# Nanobody variants against a STAS domain-containing protein

Target, a STAS domain-containing protein: MADALRWRQDDGALRLEGDLDRNTLLPLWQQREALLNDSSVLDVGQVARVDSSGLALLVHFYHQQEQRGKPLAIIGASDRLRTLIQLYNLSEIIPVRPAD

Starting nanobody, numbered sequentially along the chain: QVQLVESGGGLVQPGGSLRLSCVASGFTYDPFRLYLTGWFRQAPGKEREGLSRIVLFAGPYTSYSDSVKGRFTISRDNAKNTVYLQMNSLKPEDTAVYYCARRDGEGSLGGDYDYWGQGTQVTVSS

Co-folded model of the target and the binder:
């Protein structure tokens, strides 16, 4: 059963919680402009589940911010997220920091 | 209905260059899919070898195998639904059938690409 995607923003960090997947990502996508305008860090450390659609959203976020000269630091990456990144050969392209 | 068609193969002398094209049709863009195109090759009696990959909707984000890095360049023209492989400094060992393949983000987690072209022959010989 999918867990809803939730988020909070503080001090330049956008922090995600719950599932980040095909069934949950749309509300975040719809608000992305406002959320990313104020964020330099995207913390995925509390994301319980991620799929290839969730990865696609992260790639879009990273690319958009790179184009704007505001590099987005993605932190707290789970083993699952890092495995998906490796599967798509994006390890040298989309930098992520692992969860502690 | 979804098709990939390679072109640009042929006979070339060692040290020469070829540019391969991979034209896609029948795809509908979905922003929640991670679209990836790869180039592969297979010589007789050998396993299929991955050469290069490019992300289609962001970037361009690319990667290369060690065997072709520095000699081959992948690129794209999203308006034409086309991905290219520029192959320079060709060697007899590059002789193979070259394939493009596409992963649309909902394919097998085992690393399989969802759609494959029919292949184009590249022969590097005097």
């Amino acid at each position: 059963m999918a867990d809803a995607l939730r988020w909070r923003q503080d001090d330049g960090a956008l922090r995600l919680e719950g599932d980040l997947d095909r069934n949950t990502l749309l509300p975040l996508w719809q608000q992305r402009e406002a959320l990313l305008n104020d964020s330099s860090v995207l913390d995925v450390g509390q994301v319980a589940r991620v799929d290839s659609s969730g990865l696609a959203l992260l790639v879009h976020f990273y690319h958009q911010q790179e184009q704007r000269g505001k590099p987005l630091a993605i932190i707290g990456a789970s083993d699952r997220l890092r495995t998906l990144i490796q599967l798509y050969n994006l390890s040298e392209i989309i930098p992520v920091r692992p969860a502690d | 209905q979804v098709q990939l068609v390679e072109s640009g193969g042929g006979l070339v002398q060692p040290g020469g260059s070829l540019r391969l094209s991979c034209v896609a049709s029948g795809f509908t863009y979905d922003p929640f899919r991670l679209y990836l195109t790869g180039w592969f090759r297979q010589a007789p009696g050998k396993e299929r070898e991955g050469l290069s990959r490019i992300v289609l909707f962001a970037g361009p984000y690319t990667s290369y195998s060690d065997s072709v890095k520095g000699r081959f360049t992948i690129s794209r023209d999203n308006a034409k639904n086309t991905v290219y492989l520029q192959m320079n400094s060709l060697k007899p060992e590059d002789t193979a059938v070259y394939y493009c393949a596409r992963r649309d983000g909902e394919g097998s987690l085992g690393g399989d690409y969802d759609y494959w072209g029919q292949g184009t022959q590249v022969t590097v010989s005097s």

All structures and binding outcomes here were computed, and none was checked by experiment.

## 1. F57L

The binder's F57, in CDR2, lay against target A56, V59 and H60. One would expect the F57L mutant to bind about as tightly as the start, which remained the working design. Leucine reached the same residues, so the ring was probably dispensable.

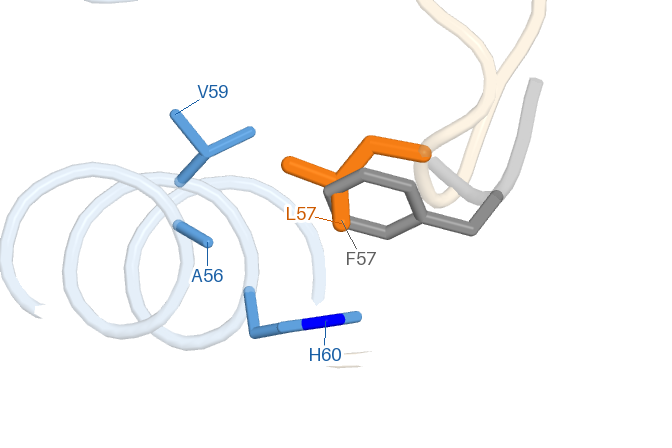
F57L beside target A56, V59 and H60, with the old side chain gray, the new one orange and target residues blue. Throughout, dashed lines are the polar contacts of just the one model drawn; only those that persist from model to model count as bonds in the text.

## 2. F32T, R33M, L36F

In CDR1, F32 touched target L25, L26 and W29 and made a backbone hydrogen bond to S53. Binder R33 sat near the target's like-charged R22, and L36 met target Y88.

The predicted outcome was a loss of affinity, and the replacements were dropped. No reliable pose emerged, but losing the F32 ring may have outweighed any relief of charge repulsion.

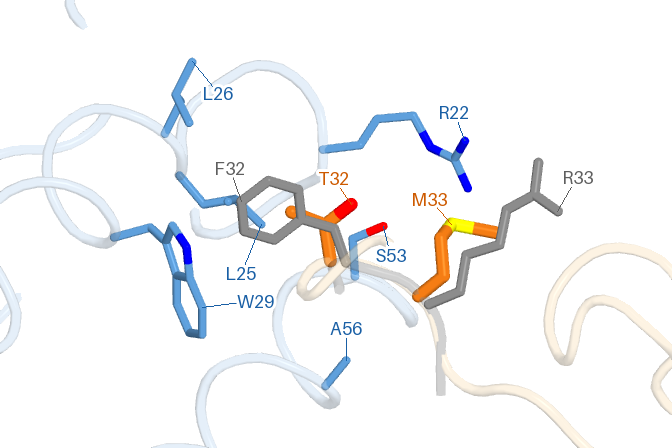
F32T and R33M with target R22, L25, L26, W29 and S53.

## 3. R53H, G105V, E106F

R53 in CDR2 rested on target N89, while G105 and E106 in CDR3 only grazed target Y88 and S52, respectively. Carrying all three replacements, the binder was predicted to attach more firmly, and it became the working design.

In a shifted pose, F106 settled against target S52, L55, A56, Y88 and L90. V105 brushed target Y88 and L90, H53 had no steady partner, and binder D30 lost its salt bridge to target R22. A phenyl ring plausibly suited this largely nonpolar patch better than a carboxylate, though its contribution was not isolated.

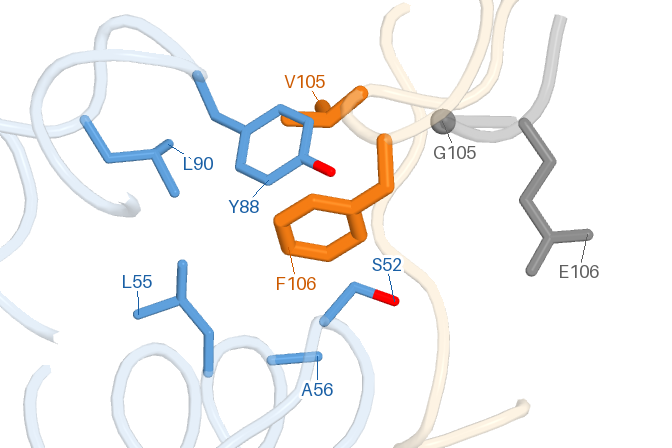
E106F and G105V near target S52, L55, A56, Y88 and L90, with the old binder laid onto the new pose.

## 4. F106I

Isoleucine replaced the binder's F106 on that same patch. This seemed to hurt predicted binding, so phenylalanine stayed. The mutant could not be placed with confidence; a shorter, branched side chain may have covered the patch poorly.

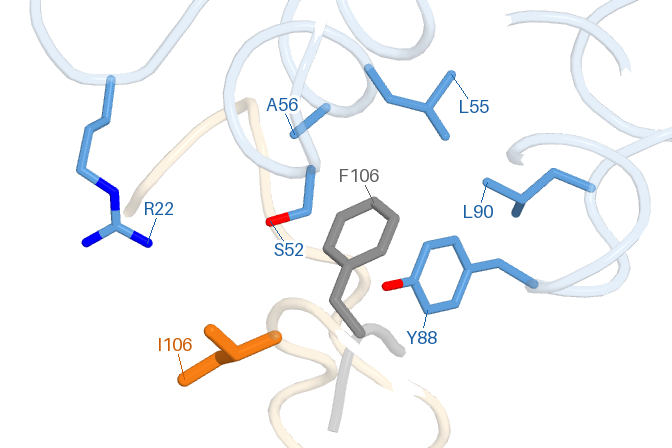
F106I laid onto the earlier pose, near target S52, L55, A56, Y88 and L90.

## 5. V55L

V55 in CDR2 made only glancing contact with target I93. One would expect V55L to bind more tightly than the working design, and it was carried forward.

Leucine lightly touched target V59, H63 and I93. Elsewhere, binder F32 gained contact with target A56, P60 met target Q67, and R103 hydrogen-bonded to the backbone of target Y88. The benefit may have come indirectly, from better seating of the loops.

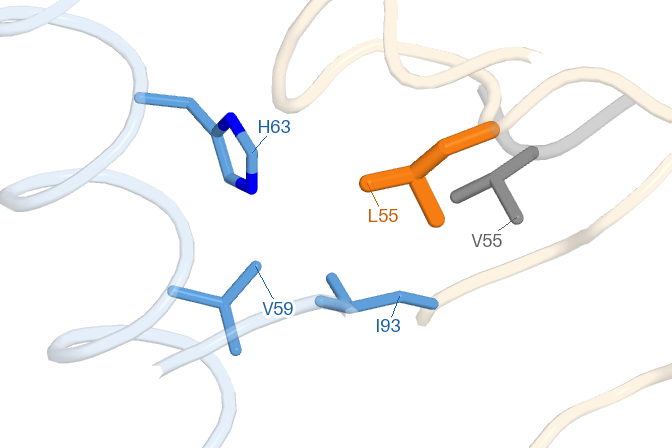
V55L beside target V59, H63 and I93.

## 6. F32S

The binder's F32 lay across target L25, W29, S53 and A56. For F32S, the prediction was a large loss of affinity, and it was discarded. There was no dependable pose, but a small polar serine presumably could not replace the ring's hydrophobic surface, consistent with the earlier mutant containing threonine.

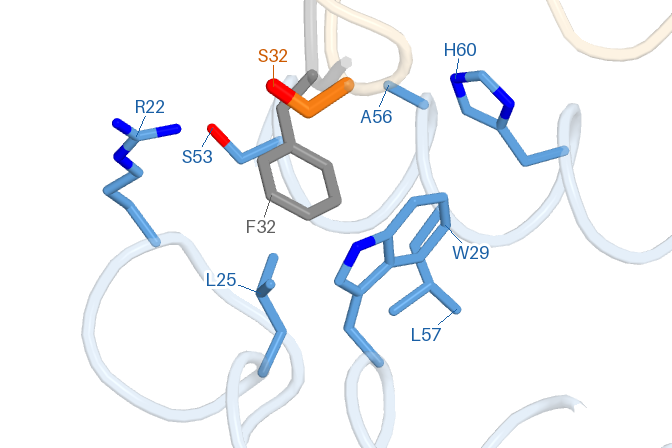
F32S laid onto the earlier pose, near target L25, W29, S53 and A56.

## 7. P31Q, A58T, F106M

Binder P31 touched target W29 and made a backbone hydrogen bond to H60. Binder A58 also met H60, and F106 covered target S52, L55, A56 and Y88. With these replacements, the binder was predicted to hold less firmly, so none was kept.

Q31 and T58 added hydrogen bonds to target W29 and H60, respectively, and M106 still covered its patch, but binder F32 lost target S53 and A56. The new polar bonds perhaps failed to repay the lost packing.

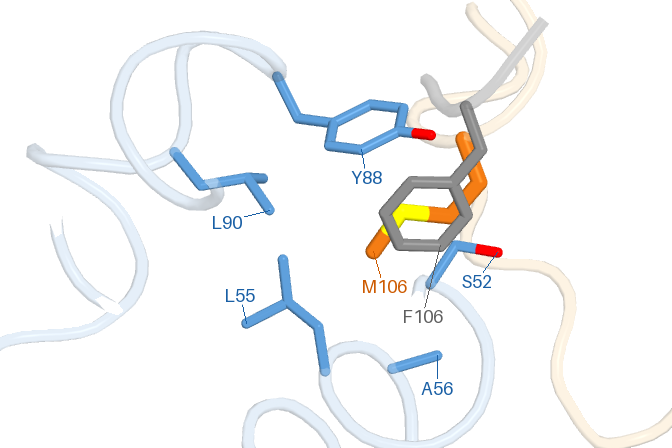
F106M among target S52, L55, A56, Y88 and L90.

## 8. R103Y, V105I, L109Y

In CDR3, R103 bonded to the backbone of target Y88, V105 touched target L90, and L109 lay on target L87 and Y88. Replacing all three appeared to hurt modelled binding badly, and the working design stood. Crowding was possible, but without a trustworthy pose the cause remained open.

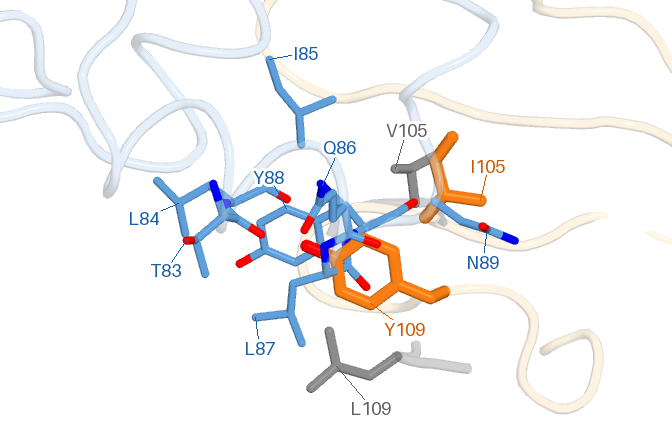
L109Y and V105I laid onto the earlier pose, near target L87, Y88 and N89.

## 9. D30Y, F106H

Binder D30 had no steady partner, whereas F106 sat on target S52, L55, A56 and Y88. One would expect this mutant to bind far more weakly, and it was set aside. Its pose was uncertain. Histidine may have been too polar for the patch, though D30Y could have contributed.

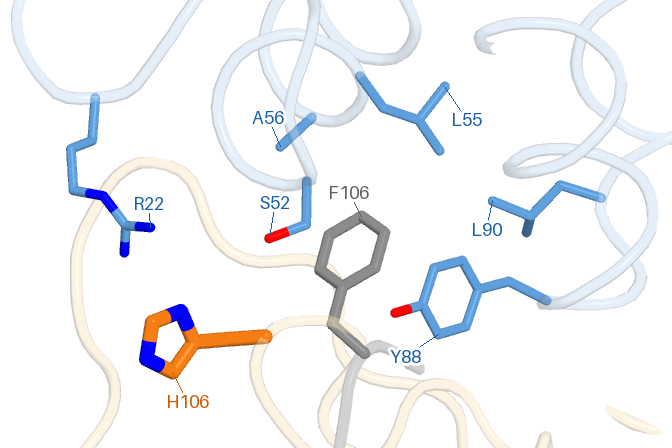
F106H with target S52, L55, A56, Y88 and L90.

## 10. H53R, F57M

In CDR2, H53 lacked a stable contact and F57 by now only skimmed target H60. The predicted outcome was a large gain of affinity, making this the working design.

R53 formed a salt bridge with target E92, and M57 made a backbone hydrogen bond to target H60. Charge pairing was a plausible reason, although the replacements were not separated. Arginine had met target N89 in the starting design, so its value probably depended on the pose.

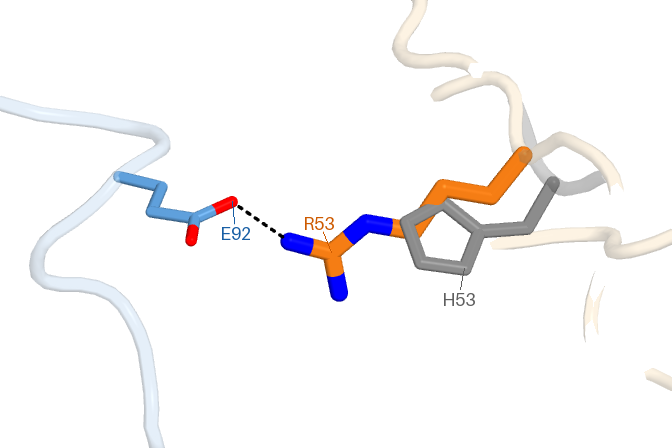
H53R beside target E92.

## 11. L34V

L34 in CDR1 rested on target A56 and V59. Carrying L34V, the binder was predicted to attach far less firmly, so leucine stayed.

Valine kept both partners, while binder F32 lost target L57 and binder L55 pressed closer to target H63. The shorter side chain may have unsettled CDR1, but the contacts hardly explained so large a drop.

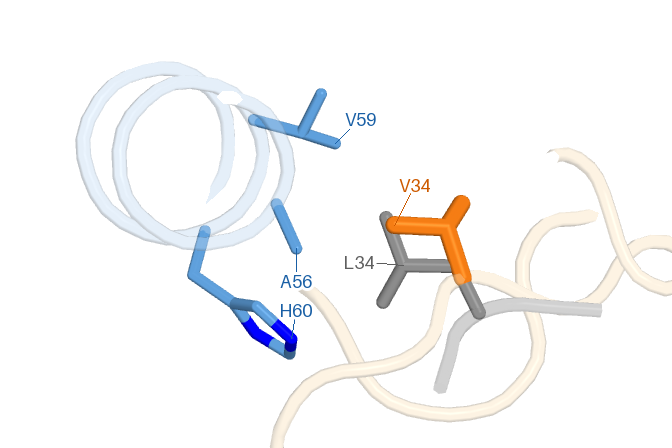
L34V beside target A56, V59 and H60.

## 12. G59S, F106P

Binder G59 grazed target H63, and F106 spanned target S52, L55, A56, Y88 and L90. The pair of replacements looked very damaging to predicted binding and was dropped.

S59 made only light contacts, P106 kept just target S52, and binder F32 lost target A56 and L57. Proline probably left the patch uncovered and may have distorted CDR3.

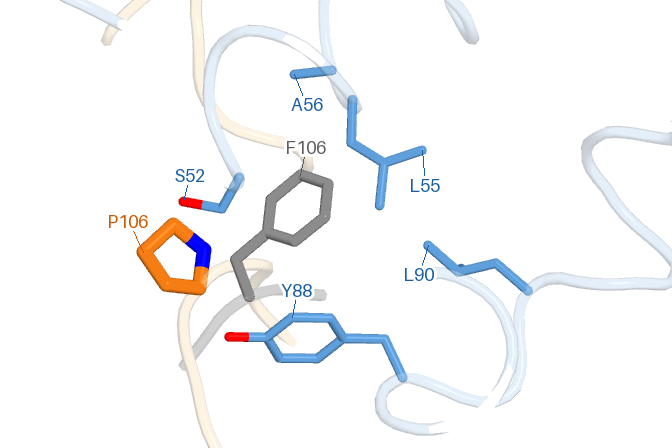
F106P with target S52, L55, A56, Y88 and L90.

## 13. T37M, A58G

Binder T37 had no consistent target contact, while A58 leaned on target H60. One would expect much weaker binding from this mutant, and it was not kept.

M37 found no partner, G58 scarcely reached H60, and CDR1 lost contacts with target W29, A56 and L57. Either extra bulk at 37 or extra flexibility at 58 could have moved the loops.

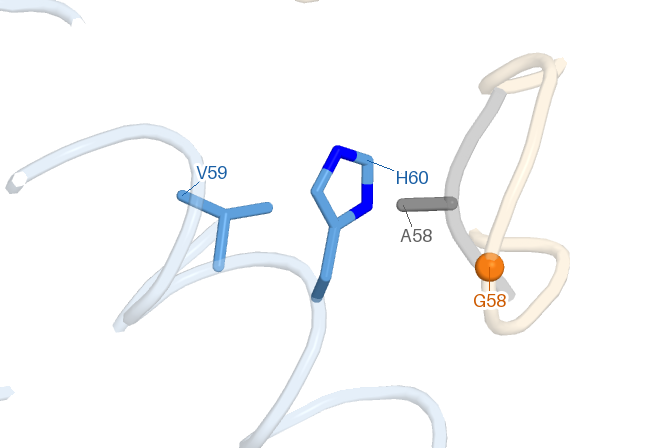
A58G beside target V59 and H60.

## 14. Y61K, F106Y, G111T

Binder Y61 lay on target H63 and I93, F106 occupied its usual patch, and G111 brushed target N89. The computed result was a large loss of affinity, leaving the working design unchanged.

K61 formed a salt bridge with target E92 but lost H63. Y106 hydrogen-bonded to the backbone of target A56 but lost L90. Polar bonds again seemed a poor trade for packing, perhaps because polar groups must shed water to form them.

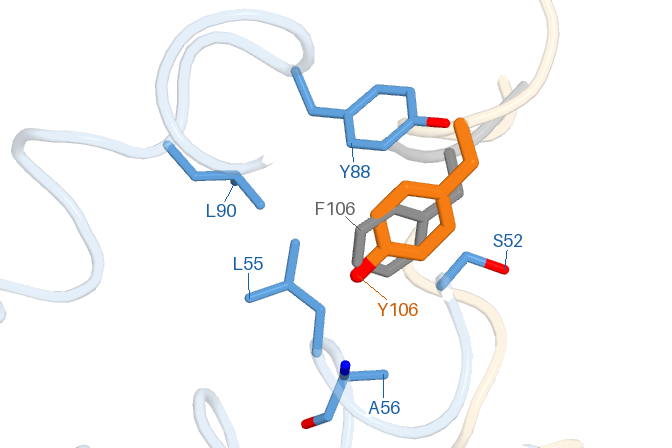
F106Y among target S52, L55, A56, Y88 and L90.

## 15. G111T

Here G111, the CDR3 residue skimming target N89, was replaced alone. With G111T, the binder was predicted to attach about as firmly, and glycine was retained. Threonine settled against N89, while binder Y61 lost target H63. This suggested that the previous loss came from Y61K, F106Y or both.

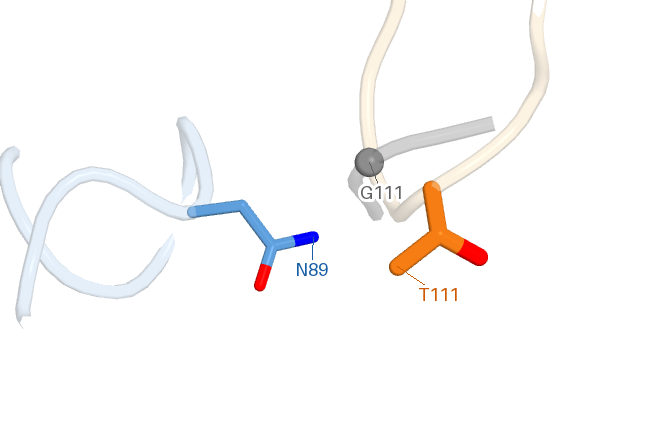
G111T beside target N89.

## 16. F106W

Tryptophan replaced the binder's F106 against target S52, L55, A56, Y88 and L90. It seemed to hurt computed binding severely and was dropped.

W106 kept all those partners except A56. Binder R103 lost its bond to the target Y88 backbone, and Y61 lost target H63. The larger ring probably fitted only by disturbing other contacts.

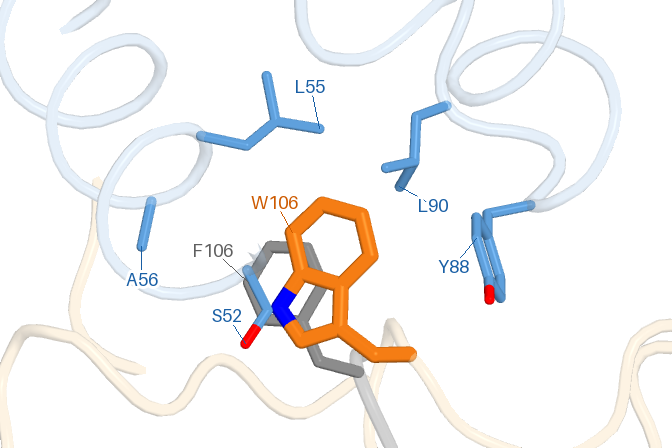
F106W among target S52, L55, A56, Y88 and L90.

## 17. P31L, L109I, G110R

Binder P31 contacted target W29 and H60, L109 lay on target L87 and Y88, and G110 shared a backbone-to-backbone hydrogen bond with L87. One would expect this mutant to bind far more weakly, so the working design stood.

L31 and I109 preserved their contacts, but R110 lost the hydrogen bond and only grazed L87. Glycine may have allowed a close backbone approach, though G110R was never tried alone.

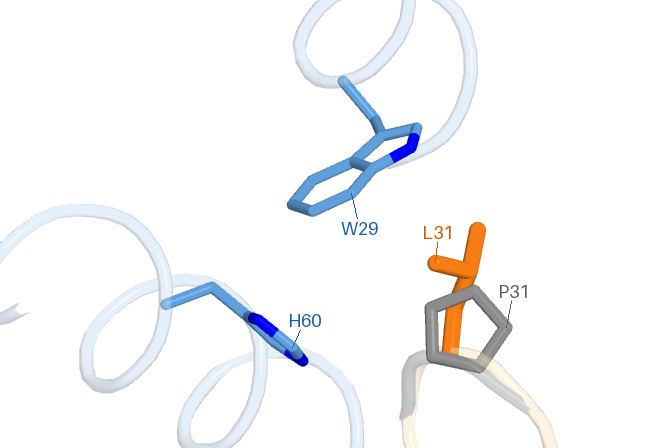
P31L beside target W29 and H60.

## 18. F106S

Serine replaced the binder's F106 on target S52, L55, A56, Y88 and L90. The predicted outcome was a large loss of affinity, and phenylalanine stayed. S106 merely brushed target S52 and Y88, probably leaving the hydrophobic surface poorly covered.

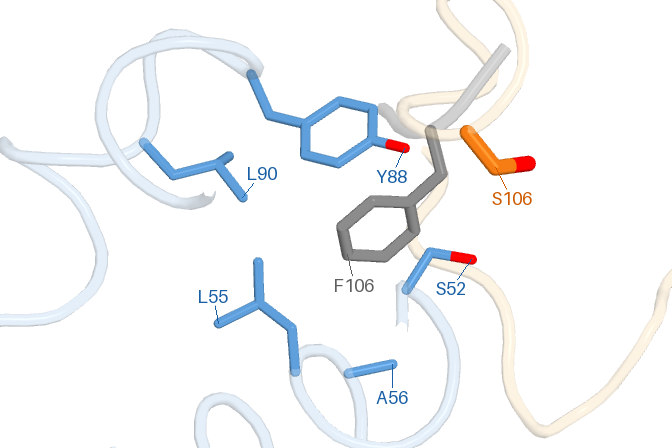
F106S with target S52, L55, A56, Y88 and L90.

## The best design and what this target wants

The best design was mutant 10, predicted to bind far better than the start and modelled with a confident interface. It carried V55L, F57M, G105V and E106F, with position 53 back at arginine.

Final sequence: QVQLVESGGGLVQPGGSLRLSCVASGFTYDPFRLYLTGWFRQAPGKEREGLSRILLMAGPYTSYSDSVKGRFTISRDNAKNTVYLQMNSLKPEDTAVYYCARRDVFGSLGGDYDYWGQGTQVTVSS

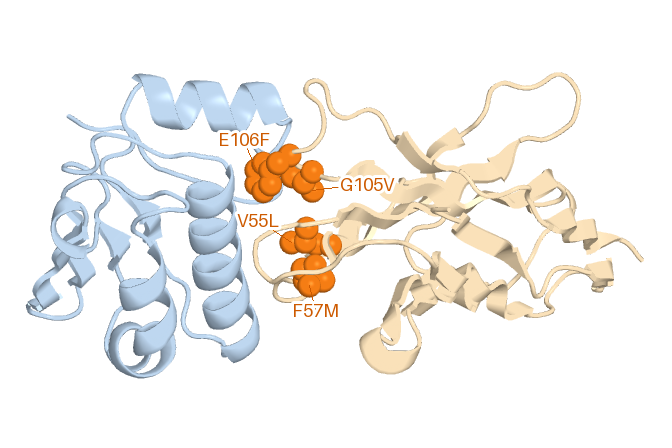
The final complex, with the target pale blue, the binder pale orange and side chains differing from the start as orange spheres.

The predictions favored two phenylalanine anchors on the binder: F32 against target L25, W29, S53, A56 and L57, and F106 against target S52, L55, A56, Y88 and L90. Shape appeared to matter as well as hydrophobicity, since isoleucine, tryptophan and serine at 106 each lowered predicted affinity alone. Leucine was preferred to valine at binder positions 34 and 55.

With less direct support, they favored binder R53 pairing with target E92 alongside M57, A58 on target H60, Y61 on target H63 and I93, and R103, V105, L109 and G110 along the target's L87 to L90 stretch. Binder positions 57 and 111 tolerated some change. The predictions argued against shrinking either anchor, enlarging the one at 106, or giving up close packing for extra polar bonds.